Varying a minibinder against a putative pterin-4-alpha-carbinolamine dehydratase

The target, a putative bacterial pterin-4-alpha-carbinolamine dehydratase: MVSKLNTESVRGWLNGRKGWKRSSNRLIKSFRFSSFRNTIVFVNRVATLADTHDHHPNIDIRYDQVTITLSTHDAGGITEKDLALAEQIDFSTSSN

The starting binder, 81 residues long: MEKELEEMLKLLNAANKAYSRIVKDGIVTPEEDRELLTILNKMSYYFNKLDKDGMDPEIVKEFKKLYKEFKKFVEEAKARQ

Modelled complex:
């Protein structure tokens, strides 16, 4: 069972994170890519990570930009599942 | 090929929005089931047409992966009701 994180915990997590923002009970980040192929490859990586973590974000695709929105509906907000997935998504874009 | 690519992107976004609704609601209604089937059928139609039209095989491969994962998600969601 995963519980909603309090505002202070989410704020603390955000302090060290580039591009992630809290909007209401959601974490949001937009990623931009140099080519359409890289955009679709990224979407596939996110889908794979989501399956691995059994936790699926909202994914909005616009040619060279992907917006990822994370929330845990059962908990009514942001949980550690959202943070863990966000960290994995960031890690996948920062490595070669 | 530009029109077909635009349609495929719209379908991917629609699939992701449907995913969000199902996760939020926990229920797949008969109307949602028809919508999901339509999305899946159109995704298959468009990635095959893009392949035939000479789209980069690696992009087509990525579209097929997304299709398969979305299809599996829909099947699993329906099995839970």
């Amino acid at each position: 069972m995963v519980s909603k994180l309090n505002t202070e915990s989410v704020r603390g997590w955000l302090n060290g994170r580039k591009g992630w923002k809290r909007s209401s009970n959601r974490l949001i980040k937009s990623f931009r890519f140099s080519s359409f192929r890289n955009t679709i490859v990224f979407v596939n990586r996110v889908a794979t990570l989501a399956d691995t973590h059994d936790h699926h974000p909202n994914i909005d695709i616009r040619y060279d930009q992907v917006t990822i929105t994370l929330s845990t509906h059962d908990a009514g907000g942001i949980t550690e599942k959202d943070l863990a997935l966000a960290e994995q998504i960031d890690f996948s874009t920062s490595s070669n | 090929m530009e029109k077909e690519l635009e349609e495929m992107l719209k379908l991917l976004n629609a699939a992701n929005k449907a995913y969000s609704r199902i996760v939020k609601d926990g229920i797949v209604t008969p109307e949602e089931d028809r919508e999901l089937l339509t999305i899946l059928n159109k995704m298959s139609y468009y990635f095959n047409k893009l392949d035939k039209d000479g789209m980069d095989p690696e992009i087509v491969k990525e579209f097929k992966k997304l299709y398969k994962e979305f299809k599996k998600f829909v099947e699993e969601a329906k099995a839970r009701q």

The site on the target combines a helix, bearing Phe36, Arg37, Ile40 and Asn44, with a strand running from Asn58 to Ile61 and flanked by the loop residues His56 and Tyr63. The binder's helix 1 lies along the strand, and its helix 3 lies against the target helix.

All structures and outcomes here are computed predictions, and none is a measurement. Each trial alters the binder and is compared with the reference, the best design so far, which is initially the starting sequence.

Trial 1. What does Y19T do in helix 1?

Result: The variant is more likely to bind, by the model, and becomes the reference. Binder Tyr19 rests against target His56 and hydrogen-bonds to it, whereas the smaller threonine has no stable contact in this variant. The contacts do not explain the gain.

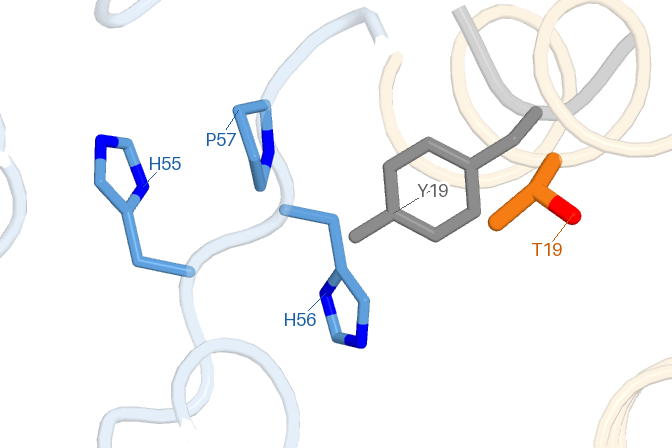
Y19T beside target His55, His56 and Pro57, with the old side chain gray, the new one orange and the target's residues blue. Dashes in these pictures mark polar contacts in a single prediction; the discussion ignores those that don't recur across predictions.

Trial 2. How does F63E fare in helix 3?

Result: It is predicted to be severely damaging, and the reference stays. Binder Phe63 packs against target Phe36 and Ile40; with glutamate there, the binder cannot be placed reliably. Burying a charge against these nonpolar side chains is probably costly.

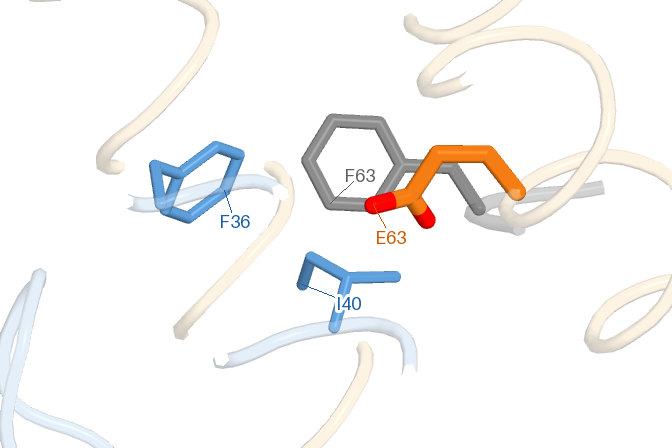
F63E with target Phe36 and Ile40.

Trial 3. What follows from L9K in helix 1?

Result: By the model, this variant is far less likely to bind, so it is dropped. Binder Leu9 sits against the rings of target Phe36 and Tyr63, and the lysine variant yields no dependable complex. This aromatic patch seems to prefer a nonpolar partner.

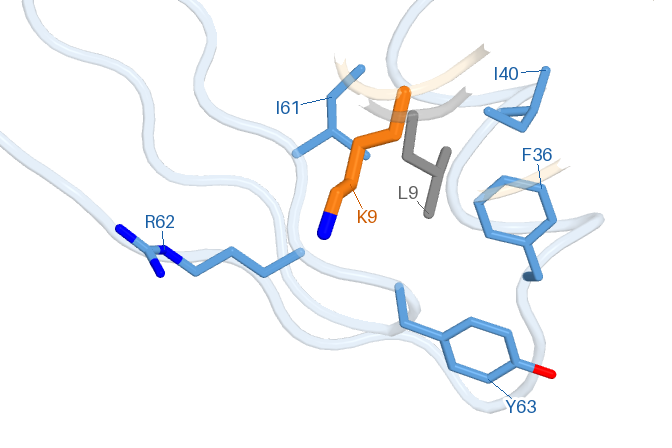
L9K with target Phe36, Ile40, Ile61, Arg62 and Tyr63.

Trial 4. What happens when A15S in helix 1 is paired with E69G in helix 3?

Result: The pair is predicted to be strongly advantageous, and both substitutions enter the reference. Binder position 15 has no lasting target contact as alanine or serine. Binder Glu69 lies near target Asp51, another negative charge, while glycine makes no contact. Relief of that repulsion is a plausible cause, although neither substitution is tested alone.

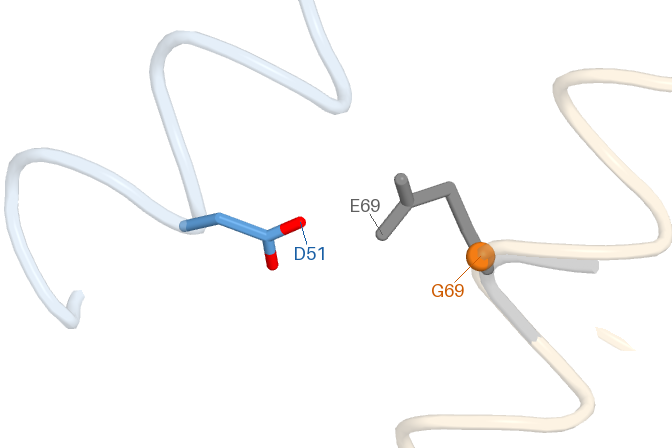
E69G with target Asp51.

Trial 5. What is the effect of D56E, in a binder loop?

Result: It is predicted to be tolerated, with little change, and the reference keeps Asp56. Both acids form a salt bridge with target Arg37, so the pairing appears to accommodate either length.

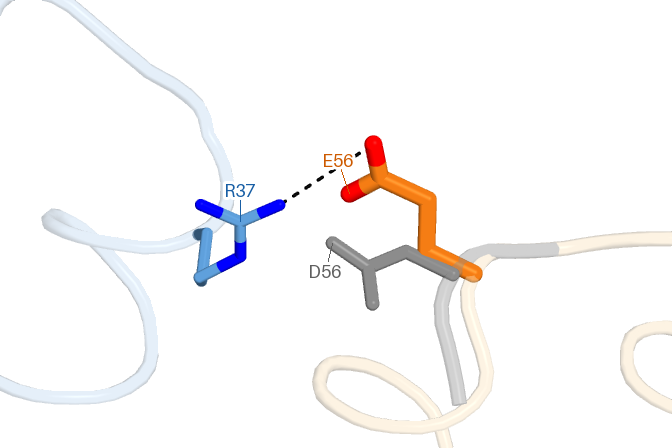
D56E with target Arg37.

Trial 6. How does the design respond to S20V in helix 1?

Result: Binding becomes more likely, by the model, and Val20 is carried forward. Binder Ser20 only grazes target Pro57 and Asn58; valine brushes these and His56. Nearby, binder Asn16 gains a hydrogen bond to the backbone of target Pro57 and packing against Asn58. Valine may help by settling this part of the helix against the strand.

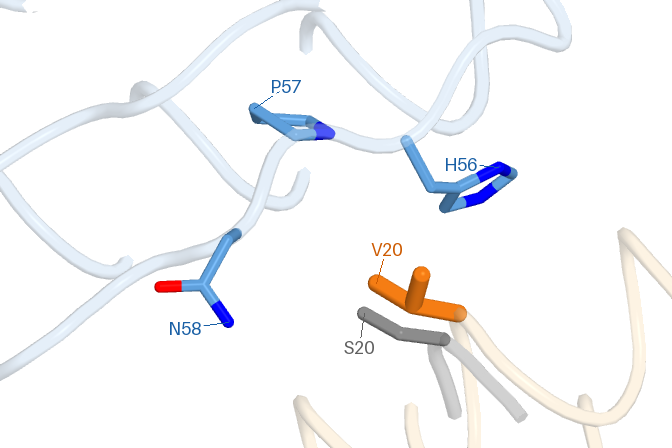
S20V with target His56, Pro57 and Asn58.

Trial 7. What does N16D do in helix 1?

Result: The substitution is predicted to be very damaging and is not kept. Binder Asn16 hydrogen-bonds to the target backbone at Pro57 and Ile59 and lies against Asn58 and Ile59. With aspartate, no trustworthy arrangement emerges. Aspartate has a similar shape but is charged and lacks the amide's hydrogen-bond donor, which the target backbone probably needs.

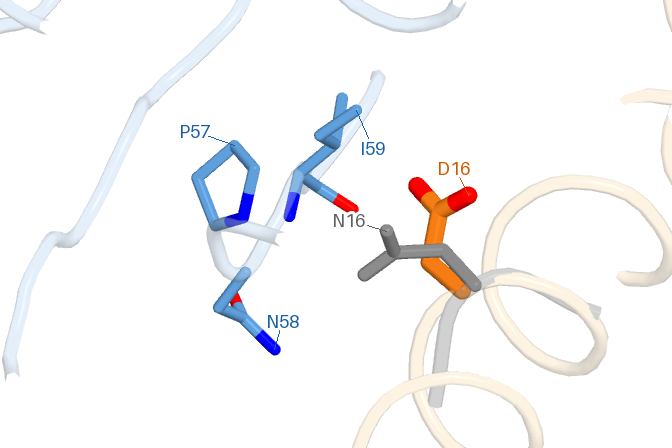
N16D laid onto the reference pose, with target Pro57, Asn58 and Ile59.

Trial 8. What comes of K65H in helix 3?

Result: The variant is about as likely to bind, by the model, and Lys65 stays. Both side chains lean on target Asn44. Histidine adds a hydrogen bond to it, with no evident benefit.

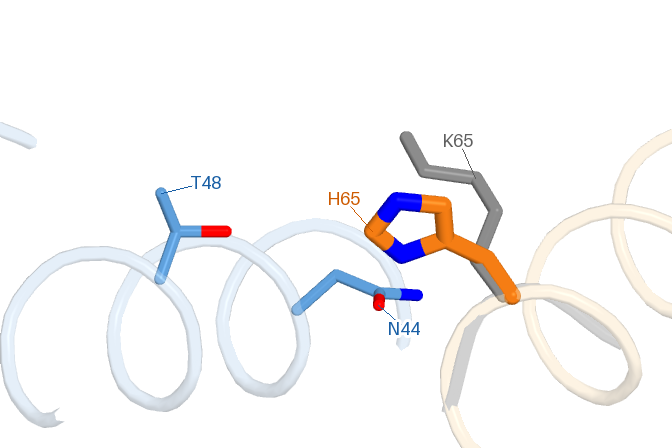
K65H with target Asn44 and Thr48.

Trial 9. How does N13L fare in helix 1?

Result: By the model, it makes binding much less likely, and the reference is unchanged. Binder Asn13 touches target Asp60 and Ile61 and hydrogen-bonds to the Ile61 backbone. Leucine's side chain cannot form that bond, which may be why the variant has no reliable placement.

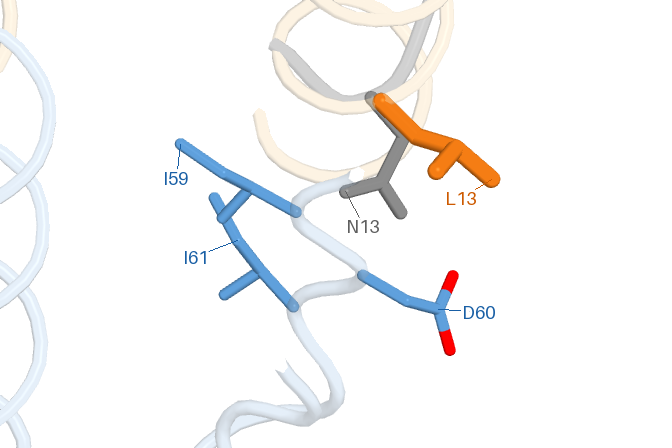
N13L laid onto the reference pose, with target Ile59, Asp60 and Ile61.

Trial 10. What is the effect of I59V in helix 3?

Result: This substitution is predicted to be roughly neutral and is not adopted. Valine, one carbon smaller, meets target Phe36 and Arg37 just as binder Ile59 does, suggesting that either branched nonpolar side chain serves.

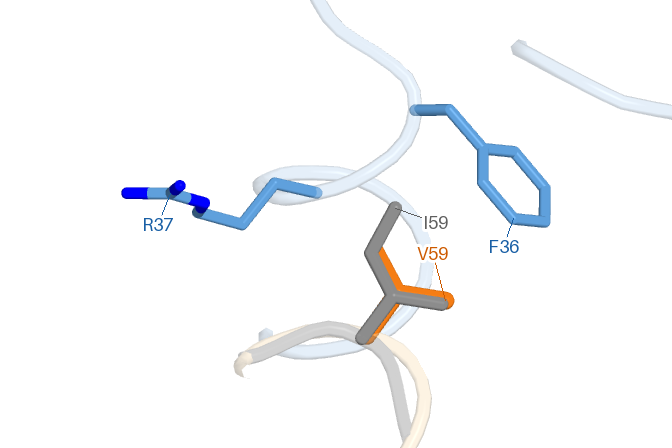
I59V with target Phe36 and Arg37.

Trial 11. What do E6V and N13D do together in helix 1?

Result: They are predicted to be highly damaging, and both are discarded. Binder Glu6 only skims target Tyr63, while binder Asn13 bonds to the backbone of target Ile61. The variant gives no credible complex. Loss of the Asn13 amide is the likelier cause, in line with N13L, but the two effects are not separated.

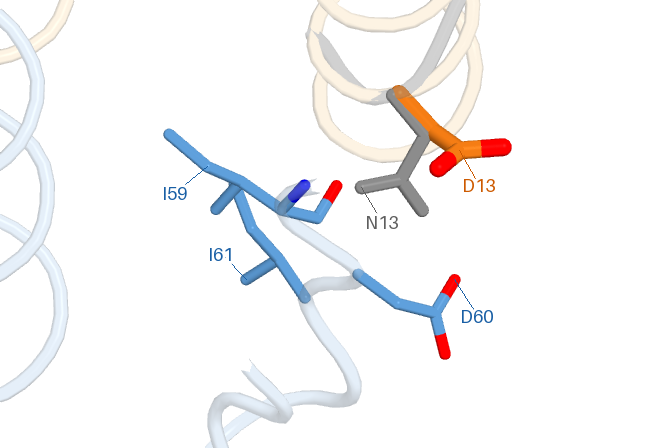
N13D laid onto the reference pose, with target Ile59, Asp60 and Ile61.

Trial 12. What follows from F63Y in helix 3?

Result: The variant is less likely to bind, by the model, so Phe63 remains. Tyrosine loses phenylalanine's contact with target Phe36 and scarcely reaches Ile40. Binder Leu66 picks up contact with target Ile40, while binder Asn16 stops packing against target Asn58. The added hydroxyl seems to fit poorly in this nonpolar patch.

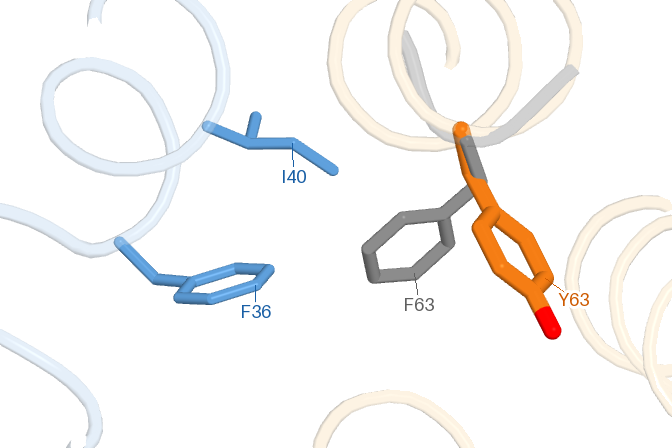
F63Y with target Phe36 and Ile40.

Trial 13. How does the design respond to L66S in helix 3?

Result: Serine is predicted to be damaging and is left out. Binder Leu66 packs against target Val43 and Asn44, whereas serine offers only a hydrogen bond to Asn44. That bond apparently does not repay the lost packing.

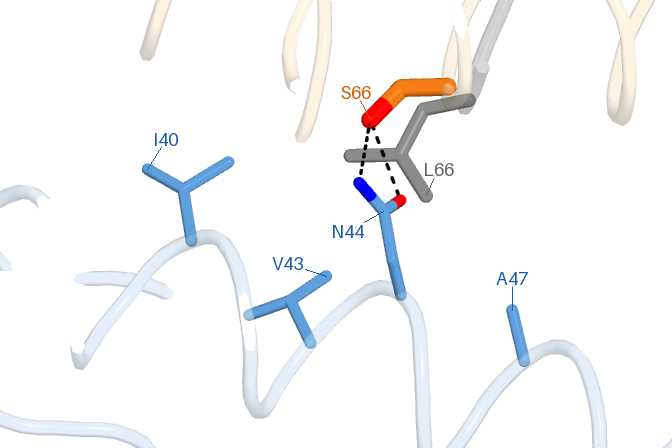
L66S with target Ile40, Val43, Asn44 and Ala47.

Trial 14. What does L9H do in helix 1?

Result: Binding is far less likely, by the model, and the reference keeps Leu9. Leucine's fit against target Phe36 and Tyr63 gives way to an uncertain binder position. As with lysine, a more polar side chain of different shape seems unsuited to these rings.

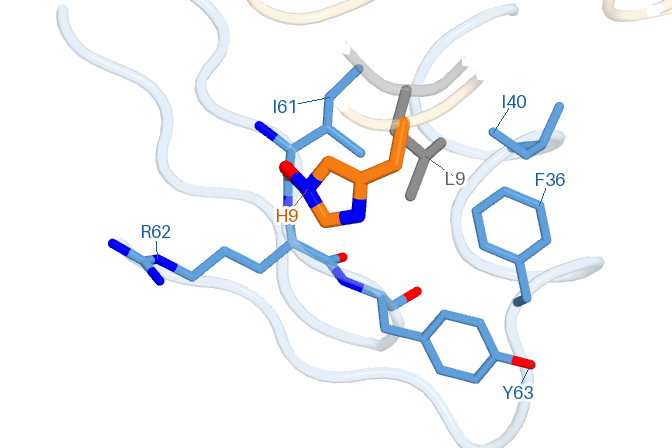
L9H with target Phe36, Ile40, Ile61, Arg62 and Tyr63.

Trial 15. What happens with E58T and F63W, both in helix 3?

Result: The combination is predicted to be severely damaging and is set aside. Binder Thr58 retains glutamate's contact with target Arg37, but binder Trp63 loses target Phe36 and only grazes Ile40. Binder Leu9 and Leu66 gain packing against target Ile61 and Ile40, respectively, while binder Asn13 and Asn16 lose theirs against target Asp60 and Asn58. The bulkier ring may shift the interface, though E58T could contribute.

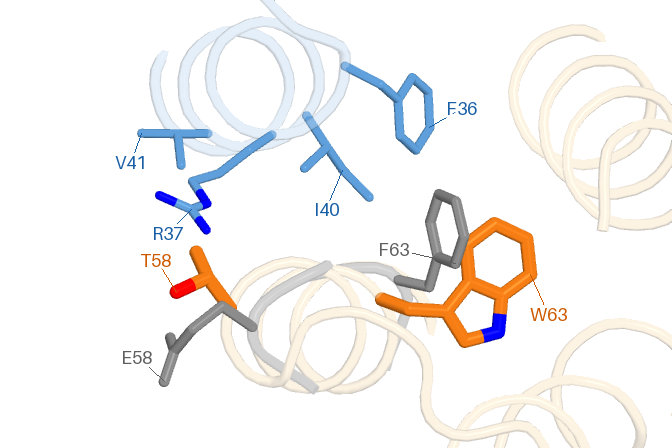
E58T and F63W with target Phe36, Arg37, Ile40 and Val41.

Trial 16. How do L9N and K24L fare together in helix 1?

Result: This variant is much less likely to bind, by the model, and neither substitution is kept. Binder Asn9 trades leucine's packing against target Phe36 and Tyr63 for contact with Ile61 and hydrogen bonds to the Ile61 and Tyr63 backbone. Binder position 24 touches target His73 either way. Binder Asn13 and Asn16 again lose their packing against target Asp60 and Asn58. The other trials at position 9 point to the loss of leucine, without clearing K24L.

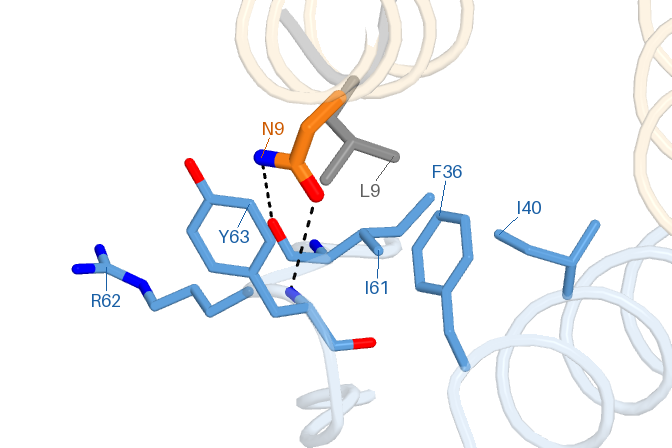
L9N with target Phe36, Ile40, Ile61, Arg62 and Tyr63.

The best design overall comes from trial 6 and carries A15S, Y19T, S20V and E69G. By the model, it is far more likely to bind than the start. Its interface is predicted with confidence, and in it binder Thr19 and Val23 both rest against target His56.

Its sequence: MEKELEEMLKLLNASNKATVRIVKDGIVTPEEDRELLTILNKMSYYFNKLDKDGMDPEIVKEFKKLYKGFKKFVEEAKARQ

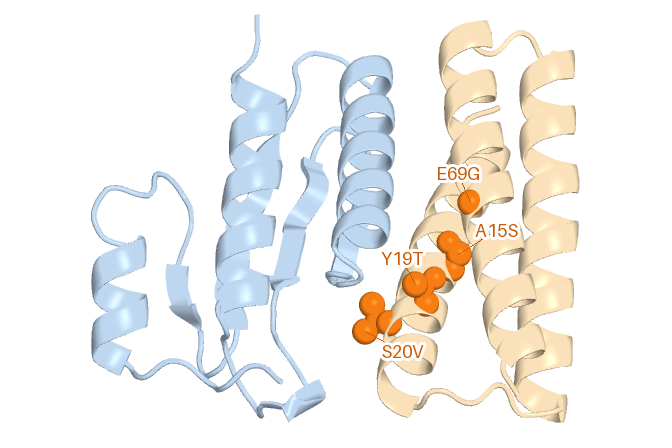
The whole final complex, with the target pale blue, the binder pale orange and the side chains that differ from the start as orange spheres.

For this target, the predictions favor nonpolar side chains at the binder's packing positions: Leu9 against target Phe36 and Tyr63, Phe63 against target Phe36 and Ile40, and Leu66 against target Val43. They also favor asparagine at binder positions 13 and 16, whose neutral amides hydrogen-bond to the target backbone along the strand. Nearby on the binder, threonine is preferred to tyrosine at 19 and valine to serine at 20. There is latitude for either acid at binder position 56, isoleucine or valine at 59, and lysine or histidine at 65.

The predictions disfavor polar replacements for binder Leu9 or Leu66, a charge or a larger ring at 63, and loss of either amide at 13 and 16. A negative charge near target Asp51 is probably also best avoided.